Engineer: A tyrosine sits among lysines, leucines and glutamates in this largely helical site on regulatory protein RecX, from an Omnitrophica bacterium.

The target is MKTAADDGERSRTMLQAKSEALKLLAVRPRSVRELEERLRRKKHAQAVILQVVEELKRQGLLDDEKFAKLYAHSRIYTKPVSKKKIEEDLKRKGVSGDIAQKTLVSFGEDEKARARELILRRFEKMTGISDEKKKMRLYGFLKRRGFGSEVIFGVLGELFQGVEAFE

The starting 76-residue minibinder is MFEEIIAFLIMKSMDLAIKIIDILDESYQEYKKKNGKFDKKVYRKLKKLVIKFHKKVSKATKKAVKKIEKELKKSK

A model of the two together, with the target as the first chain:
């Protein structure tokens, strides 16, 4: 079934799809799944998309492990959210669960410590507000950042059990 | 053509950012082991700076290549 004409047509089709893929990668790094979906929306055949993706991986222009690592560092250190939210974002972007978990394990901080660090200065600056209002505001803040209720309650319990509880 | 150059340089900038972050992680562990007083907060700010530089390099790369492309079209 394969002929010289089929190989020539496939080569031209691959060149066209690769050109469009490179335009997308010139904007920013992308996961494999994101690139595949964008090329599919541009009506490229699935077989051509798979071949372009494999070629771009060989060239080092697609790498889900590197993509996940930089994404996670950006979210944790420049605009912090919970590790769970980062994992969900990576999976939504098509990164495998194994790569997402491997990436997040490398950070070495537990979720409760991250949540505490995120709100500590905010808590210290809250004056003239009842403890109940402080708890509500901090709970909402951490919830919007993707922390689970058990983590939030643990952090808030520690903050509000402070000197008063032991003096 | 120009897209491939941009994509390549952006990926190399990403590789560099990851390597610098790995060096910062190793340096933090070395200082921690030697009972250093290195502030964890400063360490995190350095990582944030590296990520910001990668984004700026990516933007500057796109701008520079686009300028070269325009100059080549003028030369006909």
């Amino acid at each position: 079934m394969k002929t010289a004409a089929d190989d020539g047509e496939r080569s031209r089709t691959m060149l066209q799809a690769k050109s469009e893929a490179l335009k997308l990668l010139a904007v920013r790094p992308r996961s494999v799944r994101e690139l595949e979906e964008r090329l599919r929306r541009k009506k490229h055949a699935q077989a051509v998309i798979l071949q372009v993706v494999e070629e771009l991986k060989r060239q080092g222009l697609l790498d889900d492990e590197k993509f996940a690592k930089l994404y996670a560092h950006s979210r944790i250190y420049t605009k912090p959210v919970s590790k769970k939210k980062i994992e969900e974002d990576l999976k939504r972007k098509g990164v495998s669960g194994d790569i997402a978990q491997k990436t997040l394990v490398s950070f070495g901080e537990d979720e409760k410590a991250r949540a505490r660090e995120l709100i500590l200065r905010r808590f210290e600056k809250m004056t003239g507000i009842s403890d109940e209002k402080k708890k509500m505001r901090l709970y909402g803040f951490l919830k919007r950042r993707g922390f689970g209720s058990e983590v939030i309650f643990g952090v808030l319990g520690e903050l509000f059990q402070g000197v008063e509880a032991f003096e | 053509m120009f897209e491939e150059i941009i994509a390549f340089l952006i990926m190399k900038s990403m590789d560099l950012a990851i390597k610098i972050i790995d060096i910062l992680d190793e340096s933090y562990q070395e200082y921690k082991k030697k009972n250093g007083k290195f502030d964890k907060k400063v360490y995190r700010k350095l990582k944030k700076l590296v990520i910001k530089f990668h984004k700026k390099v990516s933007k500057a790369t796109k701008k520079a290549v686009k300028k070269i492309e325009k100059e080549l079209k003028k030369s006909k």

Analyst: All structures and effects here come from computation, with no experiment behind them. Mutations are always in the binder, and the residues they contact are the target's. Each round is compared with the incumbent, the best design so far.

Engineer: What happens with Asp25Thr on the first helix, and Arg44His and Ile51Gln on the second?

Analyst: The calculation strongly disfavors them, finding no reliable pose. Arg44 originally lies against Tyr77 and forms salt bridges with Glu109 and Glu117, which a shorter, mostly neutral histidine probably cannot replace. The other mutations may contribute.

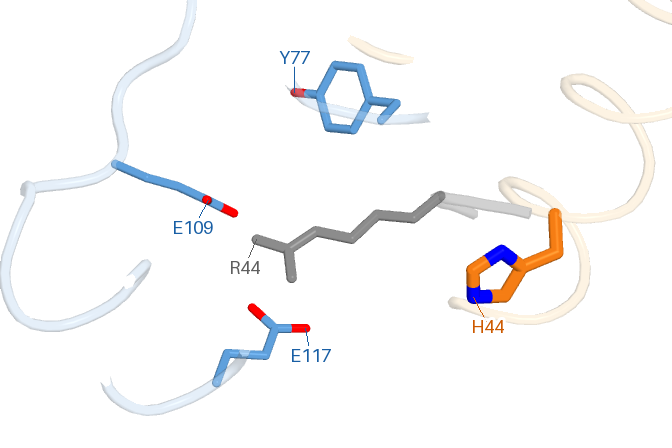
Arg44His overlaid on the earlier pose near Tyr77, Glu109 and Glu117, with the old side chain gray, the new orange and target residues blue. Dashes in these pictures mark polar contacts in a single prediction; only those that persist from model to model count as bonds in the text.

Engineer: Glu3Tyr, Ile21Tyr and Arg44Asn?

Analyst: These are predicted to be harmful. Both tyrosines keep their predecessors' contacts, but Asn44 only grazes Tyr77 and Glu117. The lost salt bridges are a plausible cause.

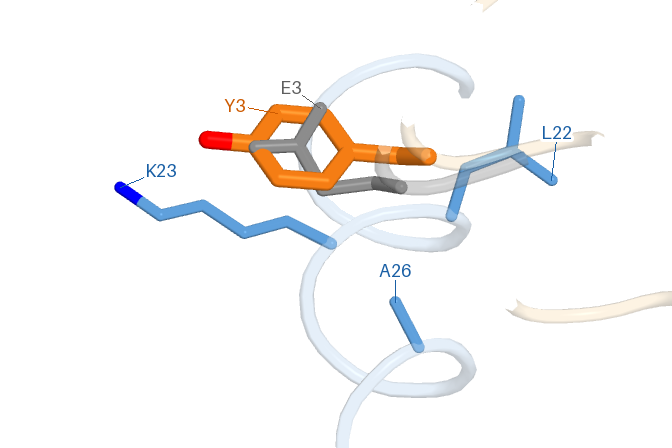
Glu3Tyr beside target Leu22, Lys23 and Ala26.

Engineer: How about Glu3Arg, Ile6Val and Ala7Val, early in the first helix?

Analyst: The calculation disfavors them. Val7 gains hydrophobic contacts, but Val6 loses Ala26. Arg3 hydrogen-bonds to Ser19 while bringing positive charge near Lys23, where repulsion may offset the gains.

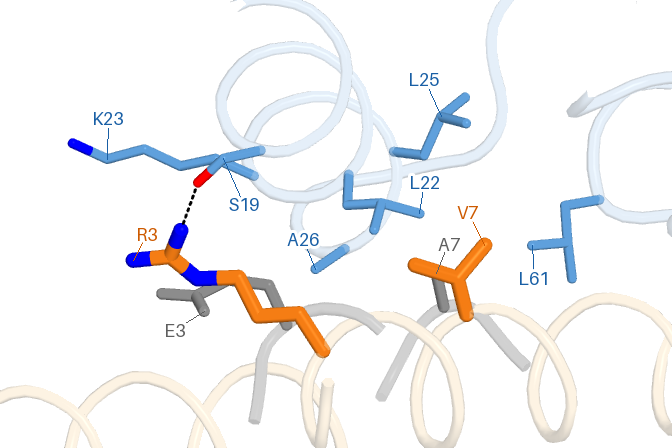
Ala7Val and Glu3Arg near target Ser19, Leu22, Lys23 and Leu61.

Engineer: Ala7Tyr, Lys48Leu and Ile51Tyr?

Analyst: They are predicted to be very harmful, leaving no dependable pose. Ala7 had rested against Leu25, and Ile51 against His73, Ser74 and Thr78. Aromatic rings might crowd either spot.

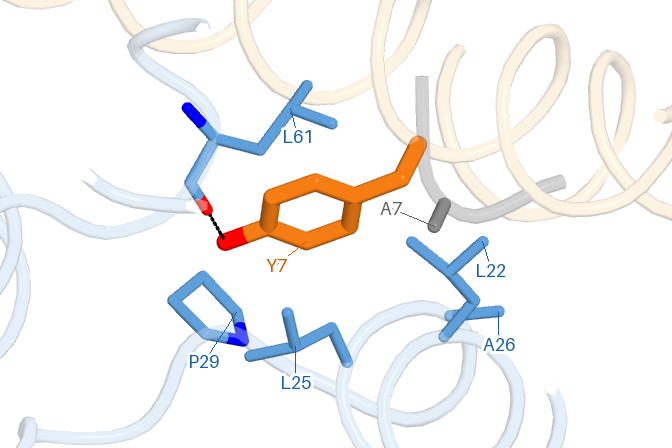
Ala7Tyr near target Leu22, Leu25 and Leu61.

Engineer: What about Met11Leu and Met14Ile, midway along the first helix?

Analyst: The pair is heavily disfavored, and the pose becomes uncertain. Both methionines had met Pro29, with Met11 also reaching Leu61 and Met14 reaching Lys66 and Leu70. Branched replacements may fit this surface less well than flexible methionine.

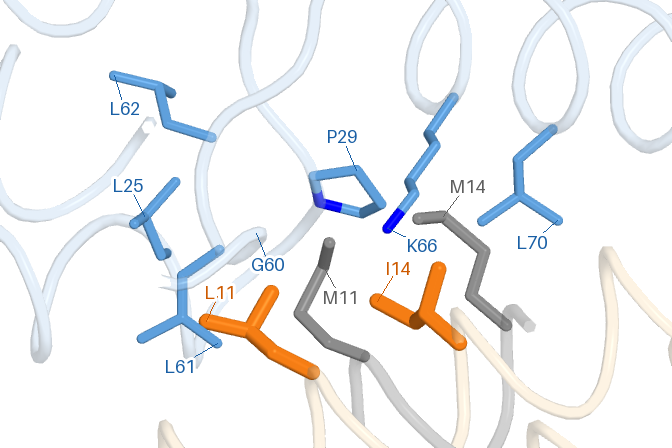
Met14Ile and Met11Leu near target Pro29, Leu61, Lys66 and Leu70.

Engineer: Ile10Val with Lys62Ile?

Analyst: The prediction is that they do harm. Val10 keeps Pro29 and adds Arg28. Ile62, late in the second helix, cannot make lysine's hydrogen bond to the Val27 backbone and hardly meets that residue, which may explain the decline.

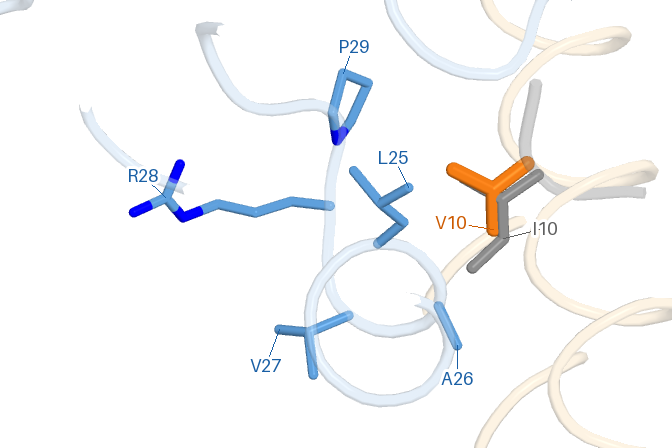
Ile10Val beside target Arg28 and Pro29.

Engineer: Phe8Tyr, Ile18Ala and Lys48Leu?

Analyst: Together they are predicted to be harmless, but no gain, so the starting design stays. Position 8 still only brushes Leu61, Ala18 keeps Lys66 but loses Lys69, and position 48 trades Thr78 for Tyr77. That makes Lys48Leu a less likely cause of the earlier lost pose.

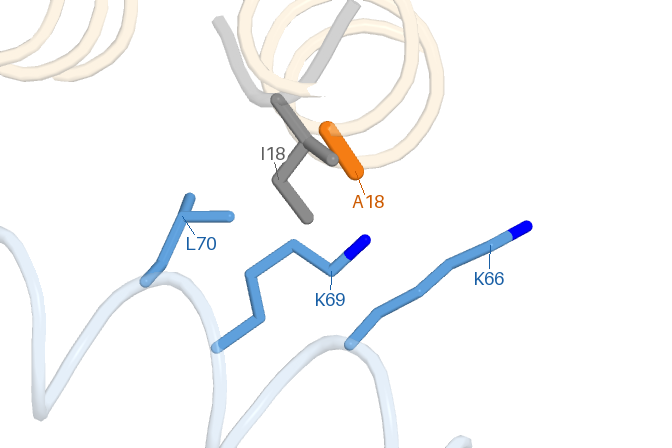
Ile18Ala near target Lys66, Lys69 and Leu70.

Engineer: Ile18Glu and Ile51Leu?

Analyst: The calculation strongly disfavors this pair and settles on no convincing pose. Ile18 had lain along Lys66 and Lys69. Glutamate might seem to suit them, but lysine's hydrocarbon stem also offers nonpolar packing. Leucine's different shape beside His73 could equally be responsible.

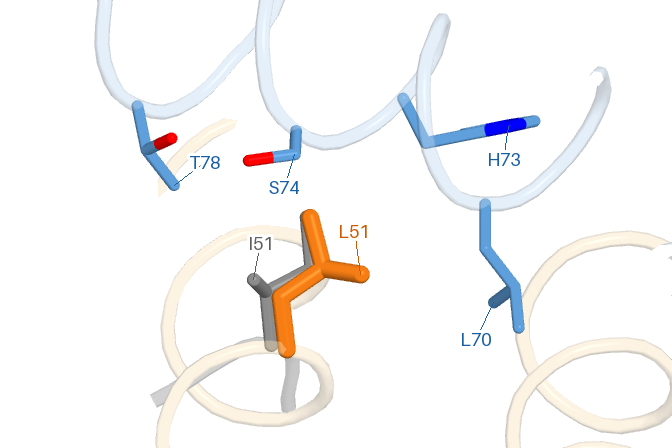
Ile51Leu near target His73, Ser74 and Thr78.

Engineer: Ala7Lys and Lys40Phe?

Analyst: These are predicted to be helpful and give a new incumbent. The pose shifts, and Lys7 reaches Leu22, Gln59 and Leu61 in place of Leu25. Early in the second helix, Phe40 exchanges a Glu109 salt bridge for packing against Glu109, Asp110 and Ala113. Either side chain may help by covering more surface.

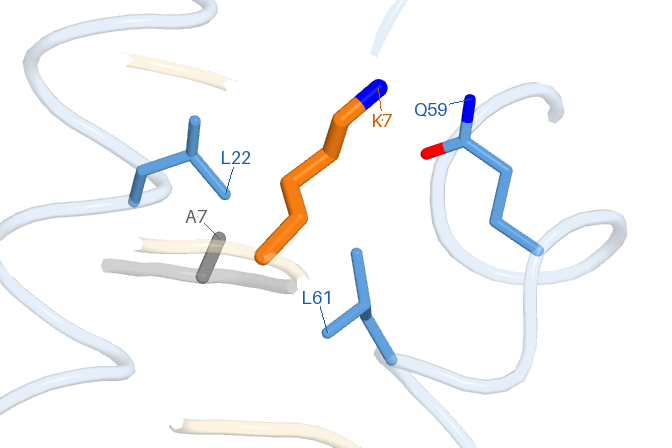
Ala7Lys near target Leu22, Gln59 and Leu61, with the old binder overlaid on the new pose.

Engineer: From there, Glu3Tyr, Lys7His and Lys62Leu?

Analyst: Considerable harm is predicted. Tyr3 forfeits the salt bridge that Glu3 makes with Lys18 in the shifted pose. His7 keeps Leu22 and Leu61 and hydrogen-bonds to Gln59, while Leu62 gains packing, so the contacts hardly explain so large a drop.

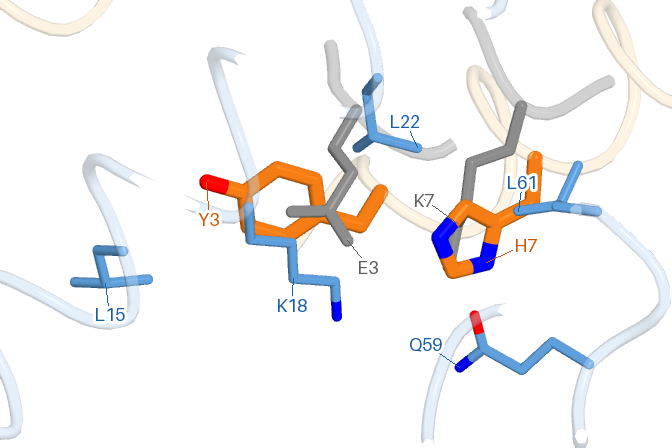
Lys7His and Glu3Tyr near target Lys18, Leu22, Gln59 and Leu61.

Engineer: Met14Ile, Phe40Arg and Arg44Met?

Analyst: They are disfavored by the calculation. Arg40 pairs with Glu109 and Glu117 but gives up the ring's packing. Met44 keeps Tyr77 without a salt bridge, and Ile14 loses Leu61 and Leu70. Moving the charge apparently does not make up for these losses.

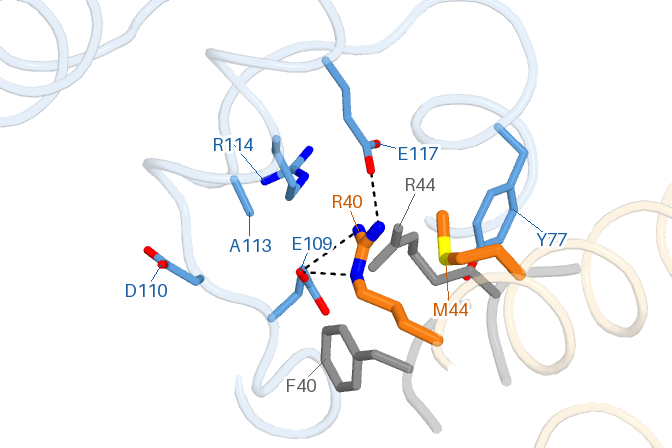
Phe40Arg and Arg44Met near target Tyr77, Glu109, Ala113 and Glu117.

Engineer: Arg44Lys and Ile51Gly?

Analyst: This pairing is predicted to be harmful. Lys44 keeps the Glu117 salt bridge but leaves Tyr77, whose ring may prefer arginine's flat guanidinium group. Gly51 gives up the packing on His73 and Ser74, and Phe40 loses Ala113.

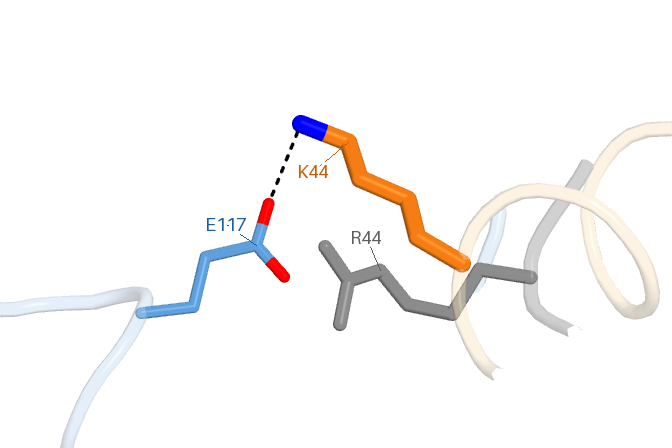
Arg44Lys beside target Glu117, with the old binder overlaid on the new pose.

Engineer: Met14Ala, Lys41His and Arg44Lys?

Analyst: The calculation weighs heavily against them. Ala14 retains only a trace of contact with Leu70, where methionine covered Pro29, Leu61 and Leu70, so it probably leaves a hydrophobic gap. His41 has no lasting partner, and Lys44 again loses Tyr77.

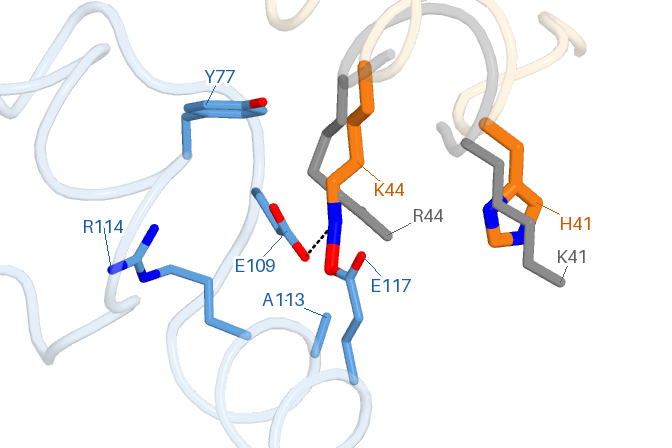
Arg44Lys and Lys41His near target Tyr77, Glu109 and Glu117.

Engineer: Met11Arg, Ile20Leu and Lys47Leu?

Analyst: The calculation favors them, and all three join the incumbent. Leu47 gives up a hydrogen bond to His73 but nestles against His73, Ile76 and Tyr77, a patch that plausibly suits a nonpolar side chain. Binder Asp25 now hydrogen-bonds to His73. Arg11 keeps Gly60 but loses Leu61, and position 20 stays off the interface. No single mutation can be credited.

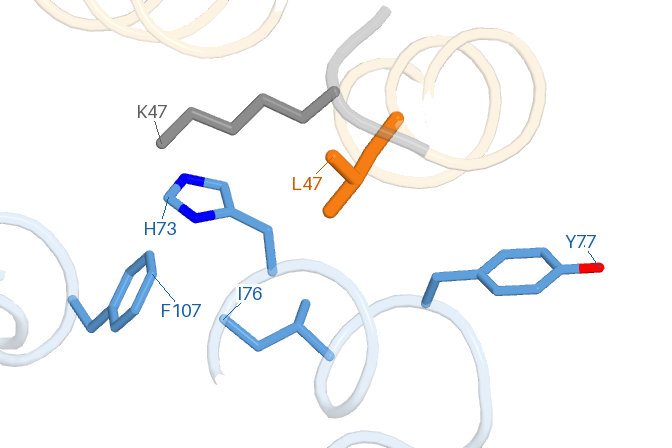
Lys47Leu beside target His73, Ile76 and Tyr77.

Engineer: Gln29Phe and Lys32Phe, late in the first helix, with Lys48Arg?

Analyst: They are predicted to be very harmful. Neither phenylalanine finds a steady partner, and Lys32's salt bridge with Glu109 disappears. Arg48 keeps Tyr77, but Arg44's bridge to Glu117 and Asp25's bond to His73 go too. Lost polar pairing is a likely cost.

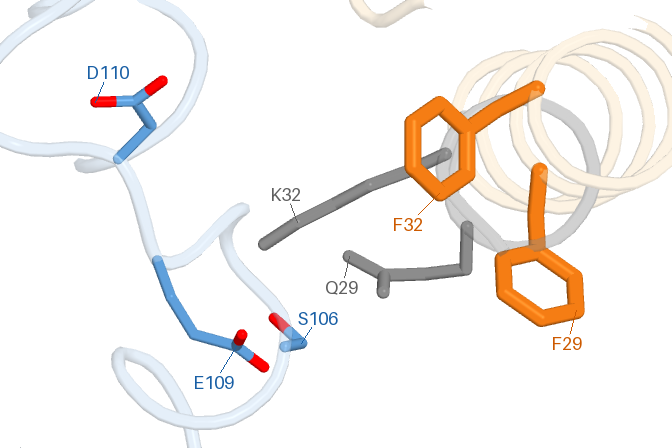
Lys32Phe and Gln29Phe near target Ser106, Glu109 and Asp110.

Engineer: Lys41Arg and Arg44Lys?

Analyst: The predicted effect is neutral, and the incumbent stands. Lys44 loses arginine's Glu117 salt bridge and its hydrogen bonds to the backbone of Ile76 and Tyr77. Arg41 lies against Glu117, which Lys41 scarcely reached, and perhaps compensates.

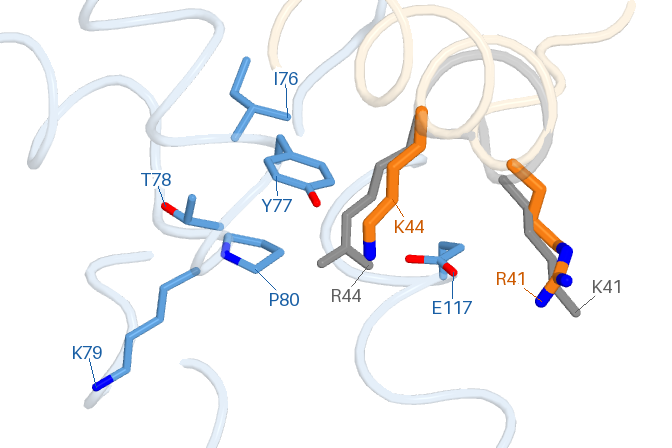
Arg44Lys and Lys41Arg near target Ile76, Tyr77, Pro80 and Glu117.

Engineer: Ile18Gln, Lys48Ile and Glu69Gly?

Analyst: These are sharply disfavored. Gln18 hydrogen-bonds to the Lys66 backbone but loses Lys69 and Leu70, and Ile48 moves from Tyr77 to Thr78. Binder Glu69's bonds to Ser19 and Lys23 vanish with its side chain, possibly loosening that end of the second helix.

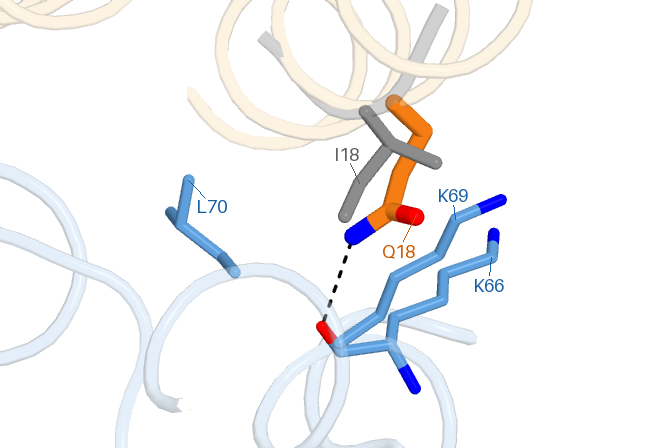
Ile18Gln near target Lys66, Lys69 and Leu70.

Engineer: Lys41Arg, Ile51Gly and Val65Leu?

Analyst: This set is predicted to be helpful and is carried forward. Arg41 forms a salt bridge with Glu117, and Leu65 reaches Lys23, where valine only skimmed Ala26. Gly51 sheds its packing on His73 and Ser74 and just grazes Tyr77. Glycine also appeared in a disfavored round, so it may merely be tolerated.

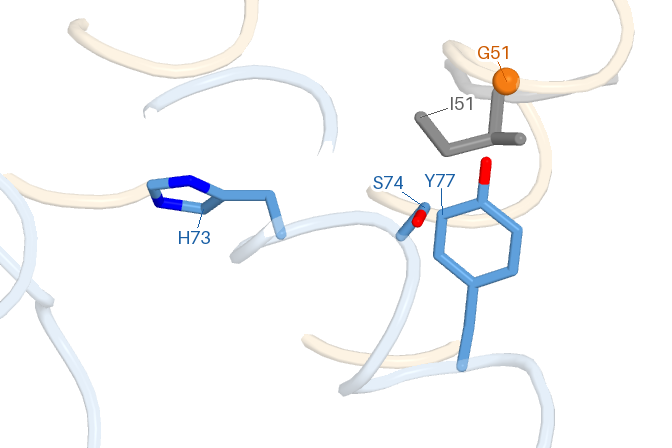
Ile51Gly near target His73, Ser74 and Tyr77.

Engineer: Which design is best overall?

Analyst: That last one, which the calculation favors far above the start, with a confidently predicted interface. It carries Ala7Lys, Met11Arg, Ile20Leu, Lys40Phe, Lys41Arg, Lys47Leu, Ile51Gly and Val65Leu.

Its sequence is MFEEIIKFLIRKSMDLAIKLIDILDESYQEYKKKNGKFDFRVYRKLLKLVGKFHKKVSKATKKALKKIEKELKKSK

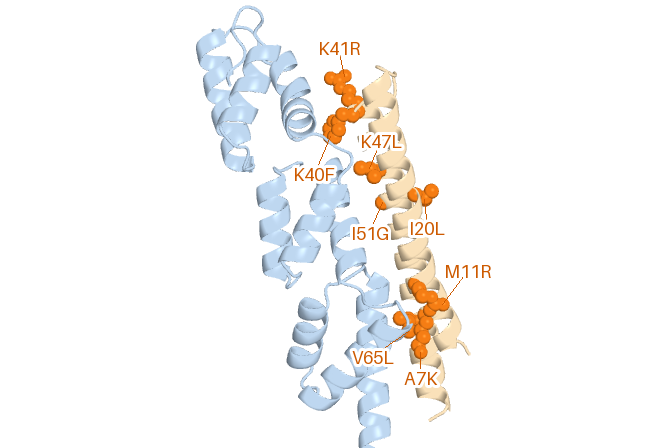
The whole final complex, target pale blue and binder pale orange, with side chains that differ from the start as orange spheres.

Engineer: So what does this target want?

Analyst: The predictions favor nonpolar packing flanked by paired charges, though every mutation comes in company. On the binder's first helix, that means long-stemmed Lys7 over target Leu22 and Leu61, with Ile10, Met14 and Ile18 covering the surface from Leu25 to Leu70. Binder Asp15 and Asp22 pair with target Lys66 and Lys69, and Lys32 reaches the acidic loop at Glu109 and Asp110.

On the second helix, they favor aromatic Phe40 against target Ala113, aliphatic Leu47 against His73, Ile76 and Tyr77, and arginines at 41 and 44 facing Glu117, with Arg44 also holding Tyr77. Binder Leu65 and Glu69 meet target Lys23.

They argue against shortening or branching Met14, putting polar side chains at 18, removing the positive charge at 44, and trading salt bridges for aromatic rings that find no partner.